The starting design is an antibody Fv directed at a T9SS type A sorting domain-containing protein from a Bacteroidales bacterium, of which the sequence below may be a single domain.

Target: MTLETIVSYAQIPPVCGNNAFQGVDKSKCIVRVALSKVDAYKAADTWGEFVNIQGDEALSIDGLHEESSKVDIYNLQGRLLYPKADIEEVKDALPKGVYLLRQGQRTIKVAF

Starting design: VH: QVQLVQSGGGLVKPGGSLRLSCAASGFTLSDDSMSWIRQAPGKGLEWVSDIYAVGGGTEYADFVKGRLTISRDNVKNSMYLHMNSLRVEDTAVYYCARILIMDSVWGQGTLVTVSA VL: EIVMTQSPGTLSLSPGETATLSCRASQMIDNLFFAWYQQRRGQAPRLLIYGASTRATDTPDRFRGSGSGTDFILTISRLEPEDFAVYYCQYRESSSLTFGQGTKLEIK

Predicted complex (target, then binder):
Amino acid sequence: MTLETIVSYAQIPPVCGNNAFQGVDKSKCIVRVALSKVDAYKAADTWGEFVNIQGDEALSIDGLHEESSKVDIYNLQGRLLYPKADIEEVKDALPKGVYLLRQGQRTIKVAF
Amino acid sequence: QVQLVQSGGGLVKPGGSLRLSCAASGFTLSDDSMSWIRQAPGKGLEWVSDIYAVGGGTEYADFVKGRLTISRDNVKNSMYLHMNSLRVEDTAVYYCARILIMDSVWGQGTLVTVSA
Amino acid sequence: EIVMTQSPGTLSLSPGETATLSCRASQMIDNLFFAWYQQRRGQAPRLLIYGASTRATDTPDRFRGSGSGTDFILTISRLEPEDFAVYYCQYRESSSLTFGQGTKLEIK
Repeated sequence: MTLETIVSYAQIPPVCGNNAFQGVDKSKCIVRVALSKVDAYKAADTWGEFVNIQGDEALSIDGLHEESSKVDIYNLQGRLLYPKADIEEVKDALPKGVYLLRQGQRTIKVAF
Repeated sequence: QVQLVQSGGGLVKPGGSLRLSCAASGFTLSDDSMSWIRQAPGKGLEWVSDIYAVGGGTEYADFVKGRLTISRDNVKNSMYLHMNSLRVEDTAVYYCARILIMDSVWGQGTLVTVSA
Repeated sequence: EIVMTQSPGTLSLSPGETATLSCRASQMIDNLFFAWYQQRRGQAPRLLIYGASTRATDTPDRFRGSGSGTDFILTISRLEPEDFAVYYCQYRESSSLTFGQGTKLEIK
């Protein structure tokens, strides 16, 4: 994984364990968050270490419904938690944290 | 300790049926995706089927064509491969496996021989 | 549908030598879901390398995975007798799991 994008739907930057972003090049990785939350992420421990924090109106709480798509959801240890899941159906059942979401041949890290 | 123990193979005539068993210990089988993989004598590994964690469904290789069915018994912490309408080309060692990104656990293999 | 093609089919070498095994995917794939497996005669397969380049638990450091996208290499340095086995590349898609046809590493 040489170039990564991390997407966070969380309204408050999640508290992350020491290894949540192990192996991620924080100088090159793009973090996408709700446009209104960019400053909060820039100010947060761990998250604020990322150079490229970008706001995205589609990632606001209101924007989470723009497209329902099936994804495979893994924890960071590589265990498949939800195959072919709708994000809207499972997001409230997931403990806050960072996950791997795969669609097709593409995998991104996502915080909930 | 995580372990998969297989049983249920044997010799069967073409058109016959068998049920292969795979008992898990050290983890709850219904929490994981599980696989059946086969290997014909002297040949390579061939994926047969997956069963996903509870509610996730099943997937099959195209050659299965409804003849083989994967299932799970959560009370017995076991998974099964129900084999019907068997053909000579189904002769293989059948493995059950838990295949994660960072780890895999395999059963010891069960030989199925389909011969007239 | 992704096809994994391994080369060579058979590789004959002596202990102490270095083996280079190739696996080519039919299209670009996600390295995270690419793995190498070893199968010794009479045994179940065992995971060696995951994520294209990360050694699994108990994989000796003489095993090294490399490559990305479509072309993947397994390098085995200073071959030991137990390394003469069959090696498979493997890729996980959402609805399927694919193995290459295998490379048999045999003693010369």

All structures are computed, and every gain or loss of binding is a prediction rather than a measurement. Numbering is sequential along each chain, and residues labelled VH or VL belong to the binder.

VH lies along the target loop from Q77 to K84, where VH D32 and VH E59 form salt bridges with R79 and K84, respectively. VL covers target strand residues D72, Y74, L100, R102 and T107 and loop residue Q105. Each variant is built on the best design so far, called the parent.

Next to the parent, the VL F33S/R92F variant is predicted to bind worse. VL F33 rests against target Y74, R102 and T107, a surface serine is too small to cover, while VL R92 hydrogen-bonds to target R102 through its backbone. The variant cannot be placed with confidence, so neither edit can be singled out.

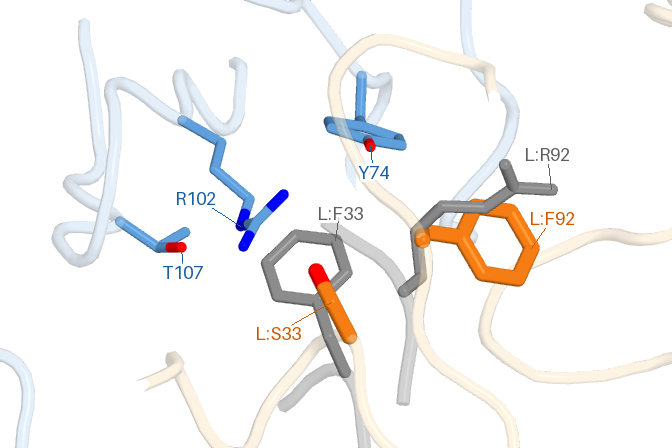
VL F33S/R92F near target Y74, R102 and T107, with old side chains in gray, new ones in orange and target residues in blue. Each close-up shows one of several predicted models, with close polar atoms joined by dashes; the text goes by what most predictions agree on, which may be fewer bonds.

With VH E59N/VL F33Y, predicted affinity falls. Asparagine lacks the charge that pairs VH E59 with target K84, and tyrosine adds a hydroxyl to the ring lying against target Y74. Either could be costly, but no reliable pose emerges to show which.

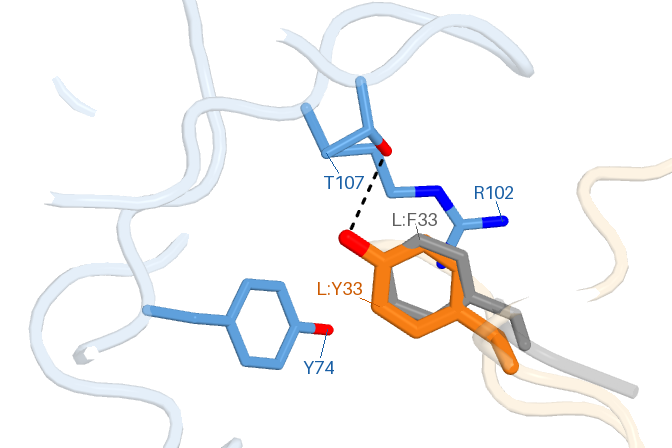
VL F33Y with target Y74, R102 and T107.

VH M102Y/VL R92L seems to help binding in the model, and the variant becomes the parent. VH M102 in CDR-H3 reaches only target Q77, whereas tyrosine also covers G78, plausibly because a flat ring fits well over a glycine. VL L92 keeps the backbone hydrogen bond to target R102 and removes a positive charge near that arginine. Both edits may contribute.

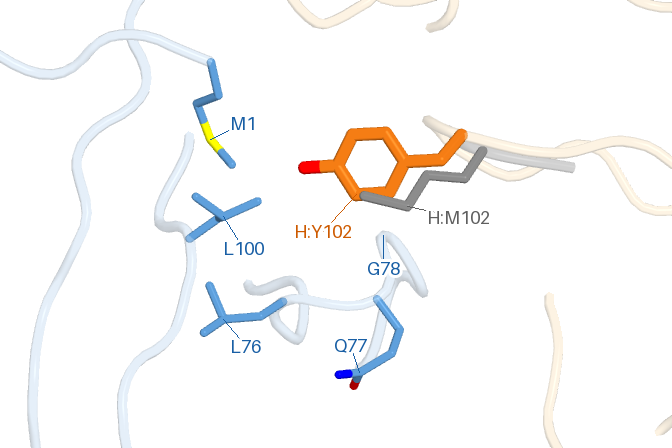
VH M102Y with target M1, L76, Q77, G78 and L100.

Against this new parent, VL F33D/S94K is expected to bind far worse. Aspartate replaces the ring that contacts target Y74 and R102, and lysine replaces the small serine hydrogen-bonded to target D72. Both new charges look complementary on paper, yet the model finds no dependable binding mode.

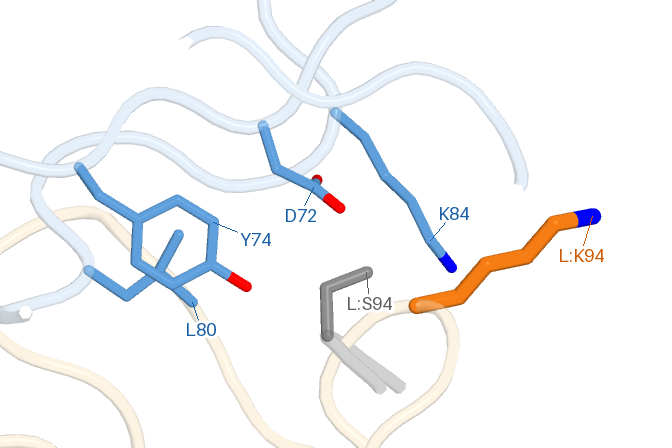
VL S94K, laid onto the parent's pose, with target D72, Y74, L80 and K84.

When VH E59I and VL L32T/E93P are introduced, computed affinity drops sharply. The edits remove the side chains behind the salt bridge to target K84, a nonpolar contact with T107 and a hydrogen bond to Q105. Proline may also constrain CDR-L3, though the placement is too uncertain to tell.

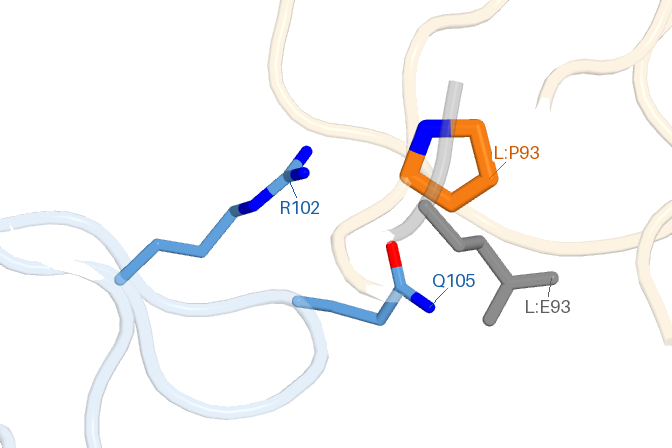
VL E93P with target R102 and Q105.

VH Y52L/I101W appears to hurt modelled binding badly. VH Y52 lies against target L80 and P83, while VH I101 fits against Y74 and G78 and shares a backbone hydrogen bond with G78. No trustworthy pose results. Leucine gives up an aromatic face, and tryptophan may be too bulky for such a close approach.

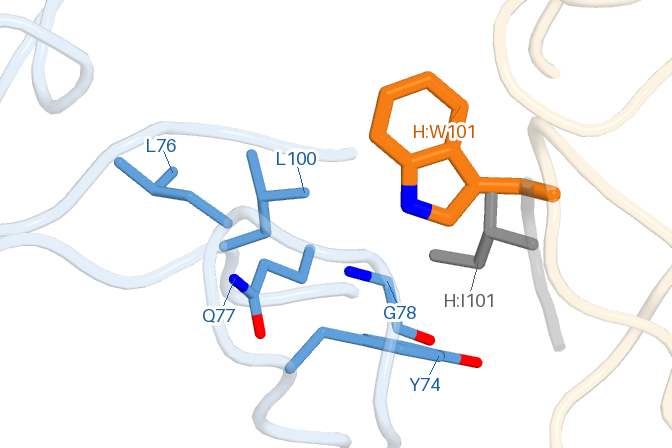
VH I101W with target Y74, L76, Q77, G78 and L100.

Compared with the parent, VL M28I/S94E is predicted to bind much more weakly, and its position on the target is unresolved. VL M28 only grazes target Q105, whereas VL S94 hydrogen-bonds to D72. Glutamate would bring like charges together there, but since lysine also appears in a losing variant, side-chain length may matter more than charge.

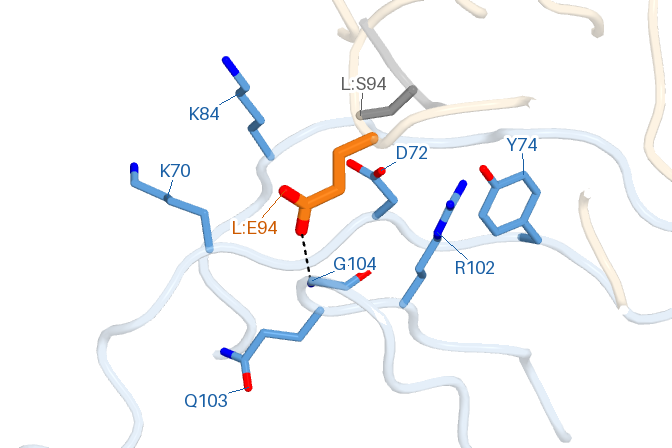
VL S94E with target K70, D72, Y74, K84, R102, Q103 and G104.

Modifying CDR-L3 with VL S94R/S95W lowers predicted affinity. Large side chains replace the serine bonded to target D72 and its neighbour, which just brushes target K84. Crowding is a reasonable inference, although there is no convincing pose in which to check it.

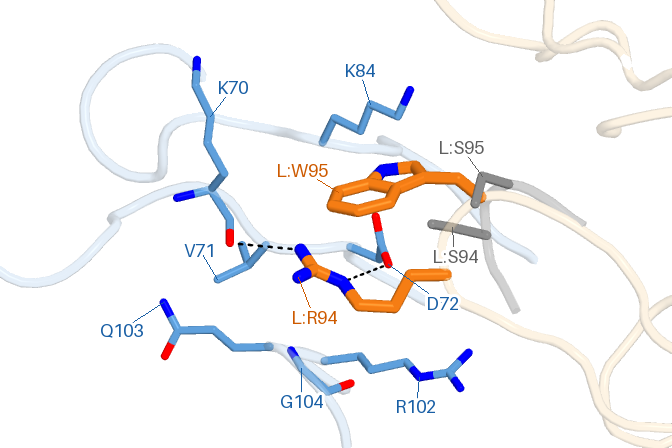
VL S94R/S95W with target K70, V71, D72, K84, R102, Q103 and G104.

VH S33T/Y52F/L100A looks helpful to computed binding, and all three edits are carried forward. VH S33 makes only glancing contact with target L80, but threonine, with its extra methyl group, sits against that leucine and hydrogen-bonds to its backbone. VH F52 keeps the contacts with target L80 and P83, and VH A100 still touches R79.

Nearby, VH A53 and V54 now meet target L81, with V54 forming a backbone-to-backbone hydrogen bond, while VL Y91 and E93 lose their hydrogen bonds to target Q105. A closer fit along the hydrophobic part of the loop seems to outweigh that loss, though no single edit can be credited.

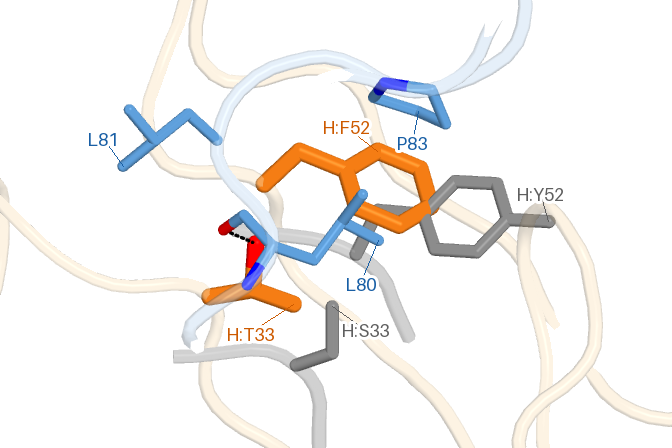
VH S33T/Y52F with target L80, L81 and P83.

Relative to that parent, VH D32E/VL D30N is predicted to bind better, and it takes over as the parent. VH E32 preserves the contact and salt bridge with target R79. VL D30 bonds to target Q105 through its own backbone, whereas asparagine lies against Q105 and bonds to the target's backbone, a role suited to an amide that can donate hydrogen bonds. Contact with target T107 passes from VL L32 to VL F33. The two edits are not tested separately.

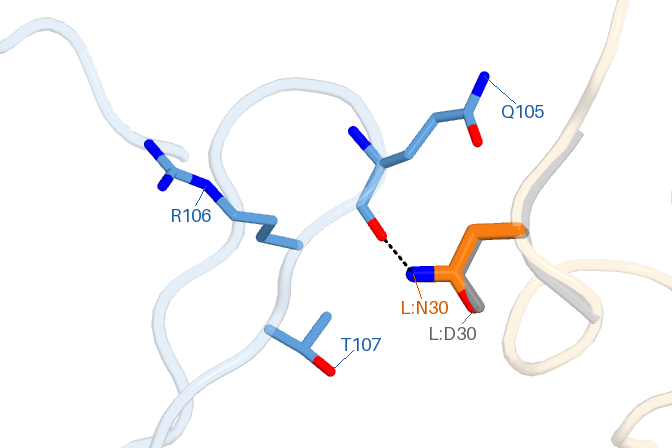
VL D30N with target Q105, R106 and T107.

With VH A53L and VL L92Y/E93N, expected affinity falls steeply. VH L53 extends beyond target L81 to Y82, but VH V54 loses its contact and backbone bond with L81, and VH T33 no longer rests on target L80. The larger residue may prop CDR-H2 away from the loop. VL Y92 retains the backbone bond to target R102, and VL position 93 is marginal before and after.

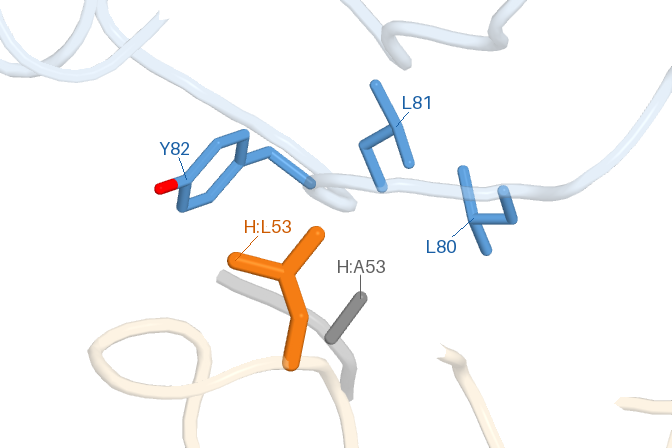
VH A53L with target L80, L81 and Y82.

VH E32L/VL S94K seems very damaging to predicted binding. Leucine cannot form the salt bridge that VH E32 makes with target R79, and lysine again replaces the serine that bonds to target D72 and now also touches K84. The model does not settle on a pose, leaving each edit's share unknown.

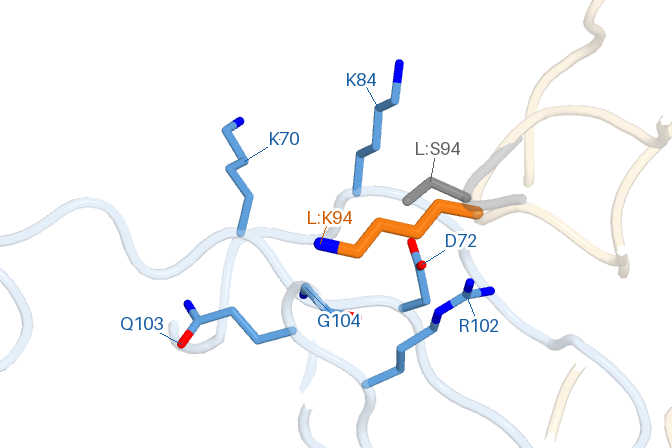
VL S94K, laid onto the parent's pose, with target K70, D72, K84, R102, Q103 and G104.

Beside the parent, VH T33D/V54Y is computed to bind far worse, and it docks differently. VH D33 leaves target L80 for hydrogen bonds with N75 and Q77 and a salt bridge with R79. VH Y54 leaves target L81 and Y82 for P95. The new polar contacts apparently do not make up for the lost fit along L80 to Y82.

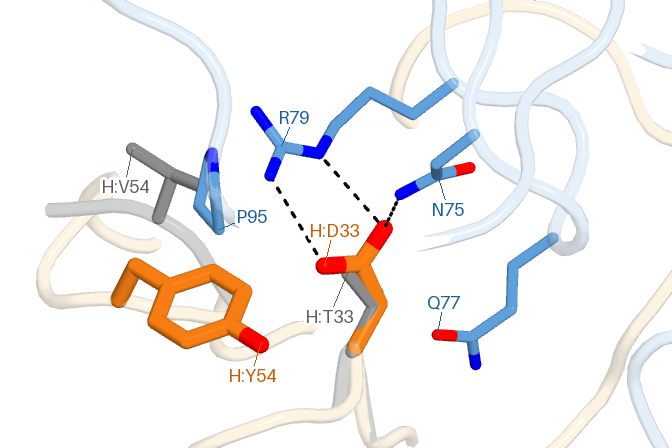
VH T33D/V54Y with target N75, Q77, R79 and P95, the parent laid onto the new pose.

Introducing VH V54L/VL S95D cuts predicted affinity heavily. VH L54 still touches target L81 and Y82 but lacks valine's backbone bond to L81. VL D95 trades serine's hydrogen bond to target K84 and contact with P83 for a salt bridge with K84, and VL M28 loses a backbone bond to target Q105. Here too, a new salt bridge does not appear to offset lost backbone pairing.

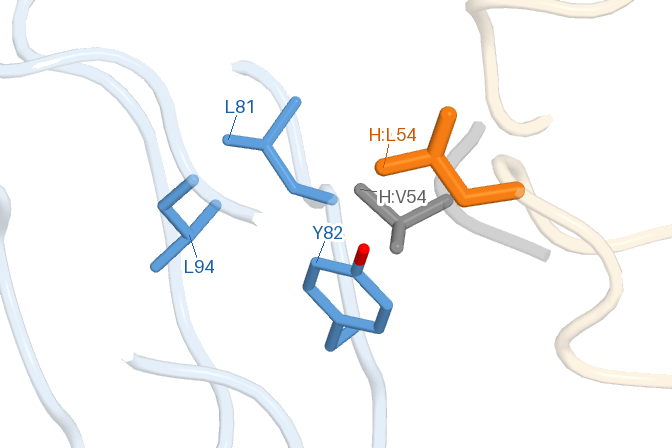
VH V54L with target L81, Y82 and L94.

VH A53I/Y102V appears strongly unfavorable for modelled binding. Like leucine before it, VH I53 reaches target Y82, while VH V54 loses its hold on L81 and Y82, backbone bond included. VH V102 keeps target Q77 but uncovers G78. Regained contacts of VL Y91 with target Q105 and VL S94 with D72 do not rescue the variant.

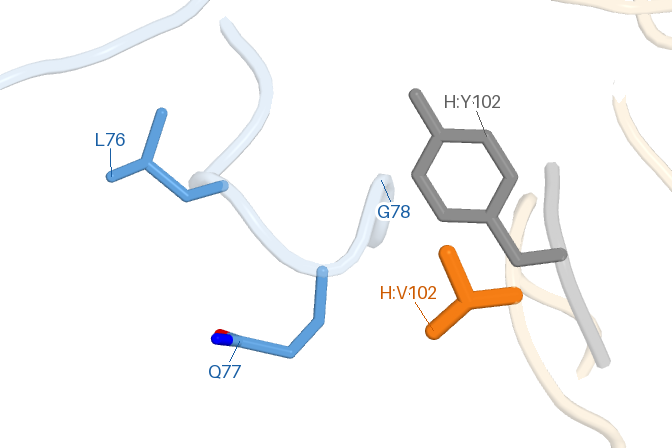
VH Y102V with target L76, Q77 and G78.

Next to the parent, VH A53V/I101L is predicted to bind worse. VH V53 still touches target L81, and VH L101 keeps the contacts with Y74 and G78, including the backbone bond. Only the contact between VL S95 and target P83 disappears, so the contacts do little to explain the decline.

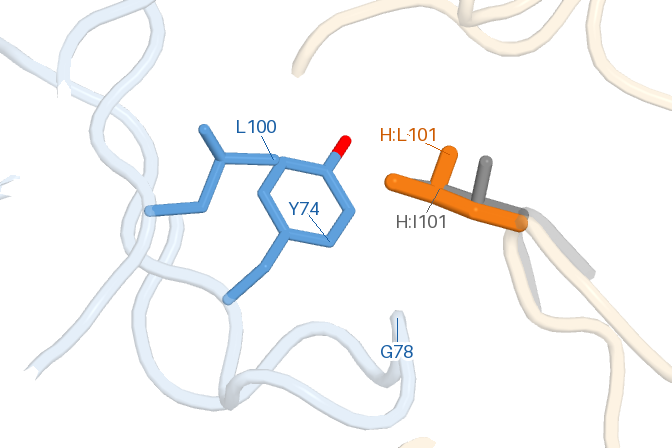
VH I101L with target Y74, G78 and L100.

The best design overall carries VH D32E/S33T/Y52F/L100A/M102Y and VL D30N/R92L. It is predicted to bind far better than the starting design, with moderate confidence in the modelled interface.

Final design: VH: QVQLVQSGGGLVKPGGSLRLSCAASGFTLSDETMSWIRQAPGKGLEWVSDIFAVGGGTEYADFVKGRLTISRDNVKNSMYLHMNSLRVEDTAVYYCARIAIYDSVWGQGTLVTVSA VL: EIVMTQSPGTLSLSPGETATLSCRASQMINNLFFAWYQQRRGQAPRLLIYGASTRATDTPDRFRGSGSGTDFILTISRLEPEDFAVYYCQYLESSSLTFGQGTKLEIK

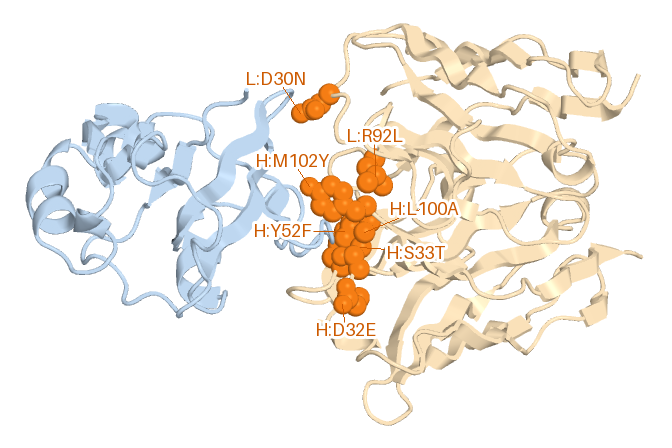
The final complex, with the target in pale blue, the binder in pale orange and side chains that differ from the start as orange spheres.

The predictions favor a binder that follows the backbone of the target loop closely, with hydrogen bonds from VH I101 to G78, VH T33 to L80 and VH V54 to L81. Around these, they favor aromatic rings at VH 52, against target L80 and P83, and at VH 102, over Q77 and G78. Alanine suits VH 53 and VH 100, and an acidic residue at VH 32 pairs with target R79. On the other side of the interface, they favor phenylalanine at VL 33 against target Y74, R102 and T107, asparagine at VL 30 beside Q105, leucine at VL 92 with its backbone bonded to R102, and small serines at VL 94 and 95 for D72 and K84.

The predictions argue against enlarging VH 53, 54 or 101, placing a long charged residue at VL 94, replacing VL F33, removing the acid at VH 32 or 59, or giving up backbone hydrogen bonds for new salt bridges. Because every variant combines edits, these preferences are inferences from combinations rather than isolated effects.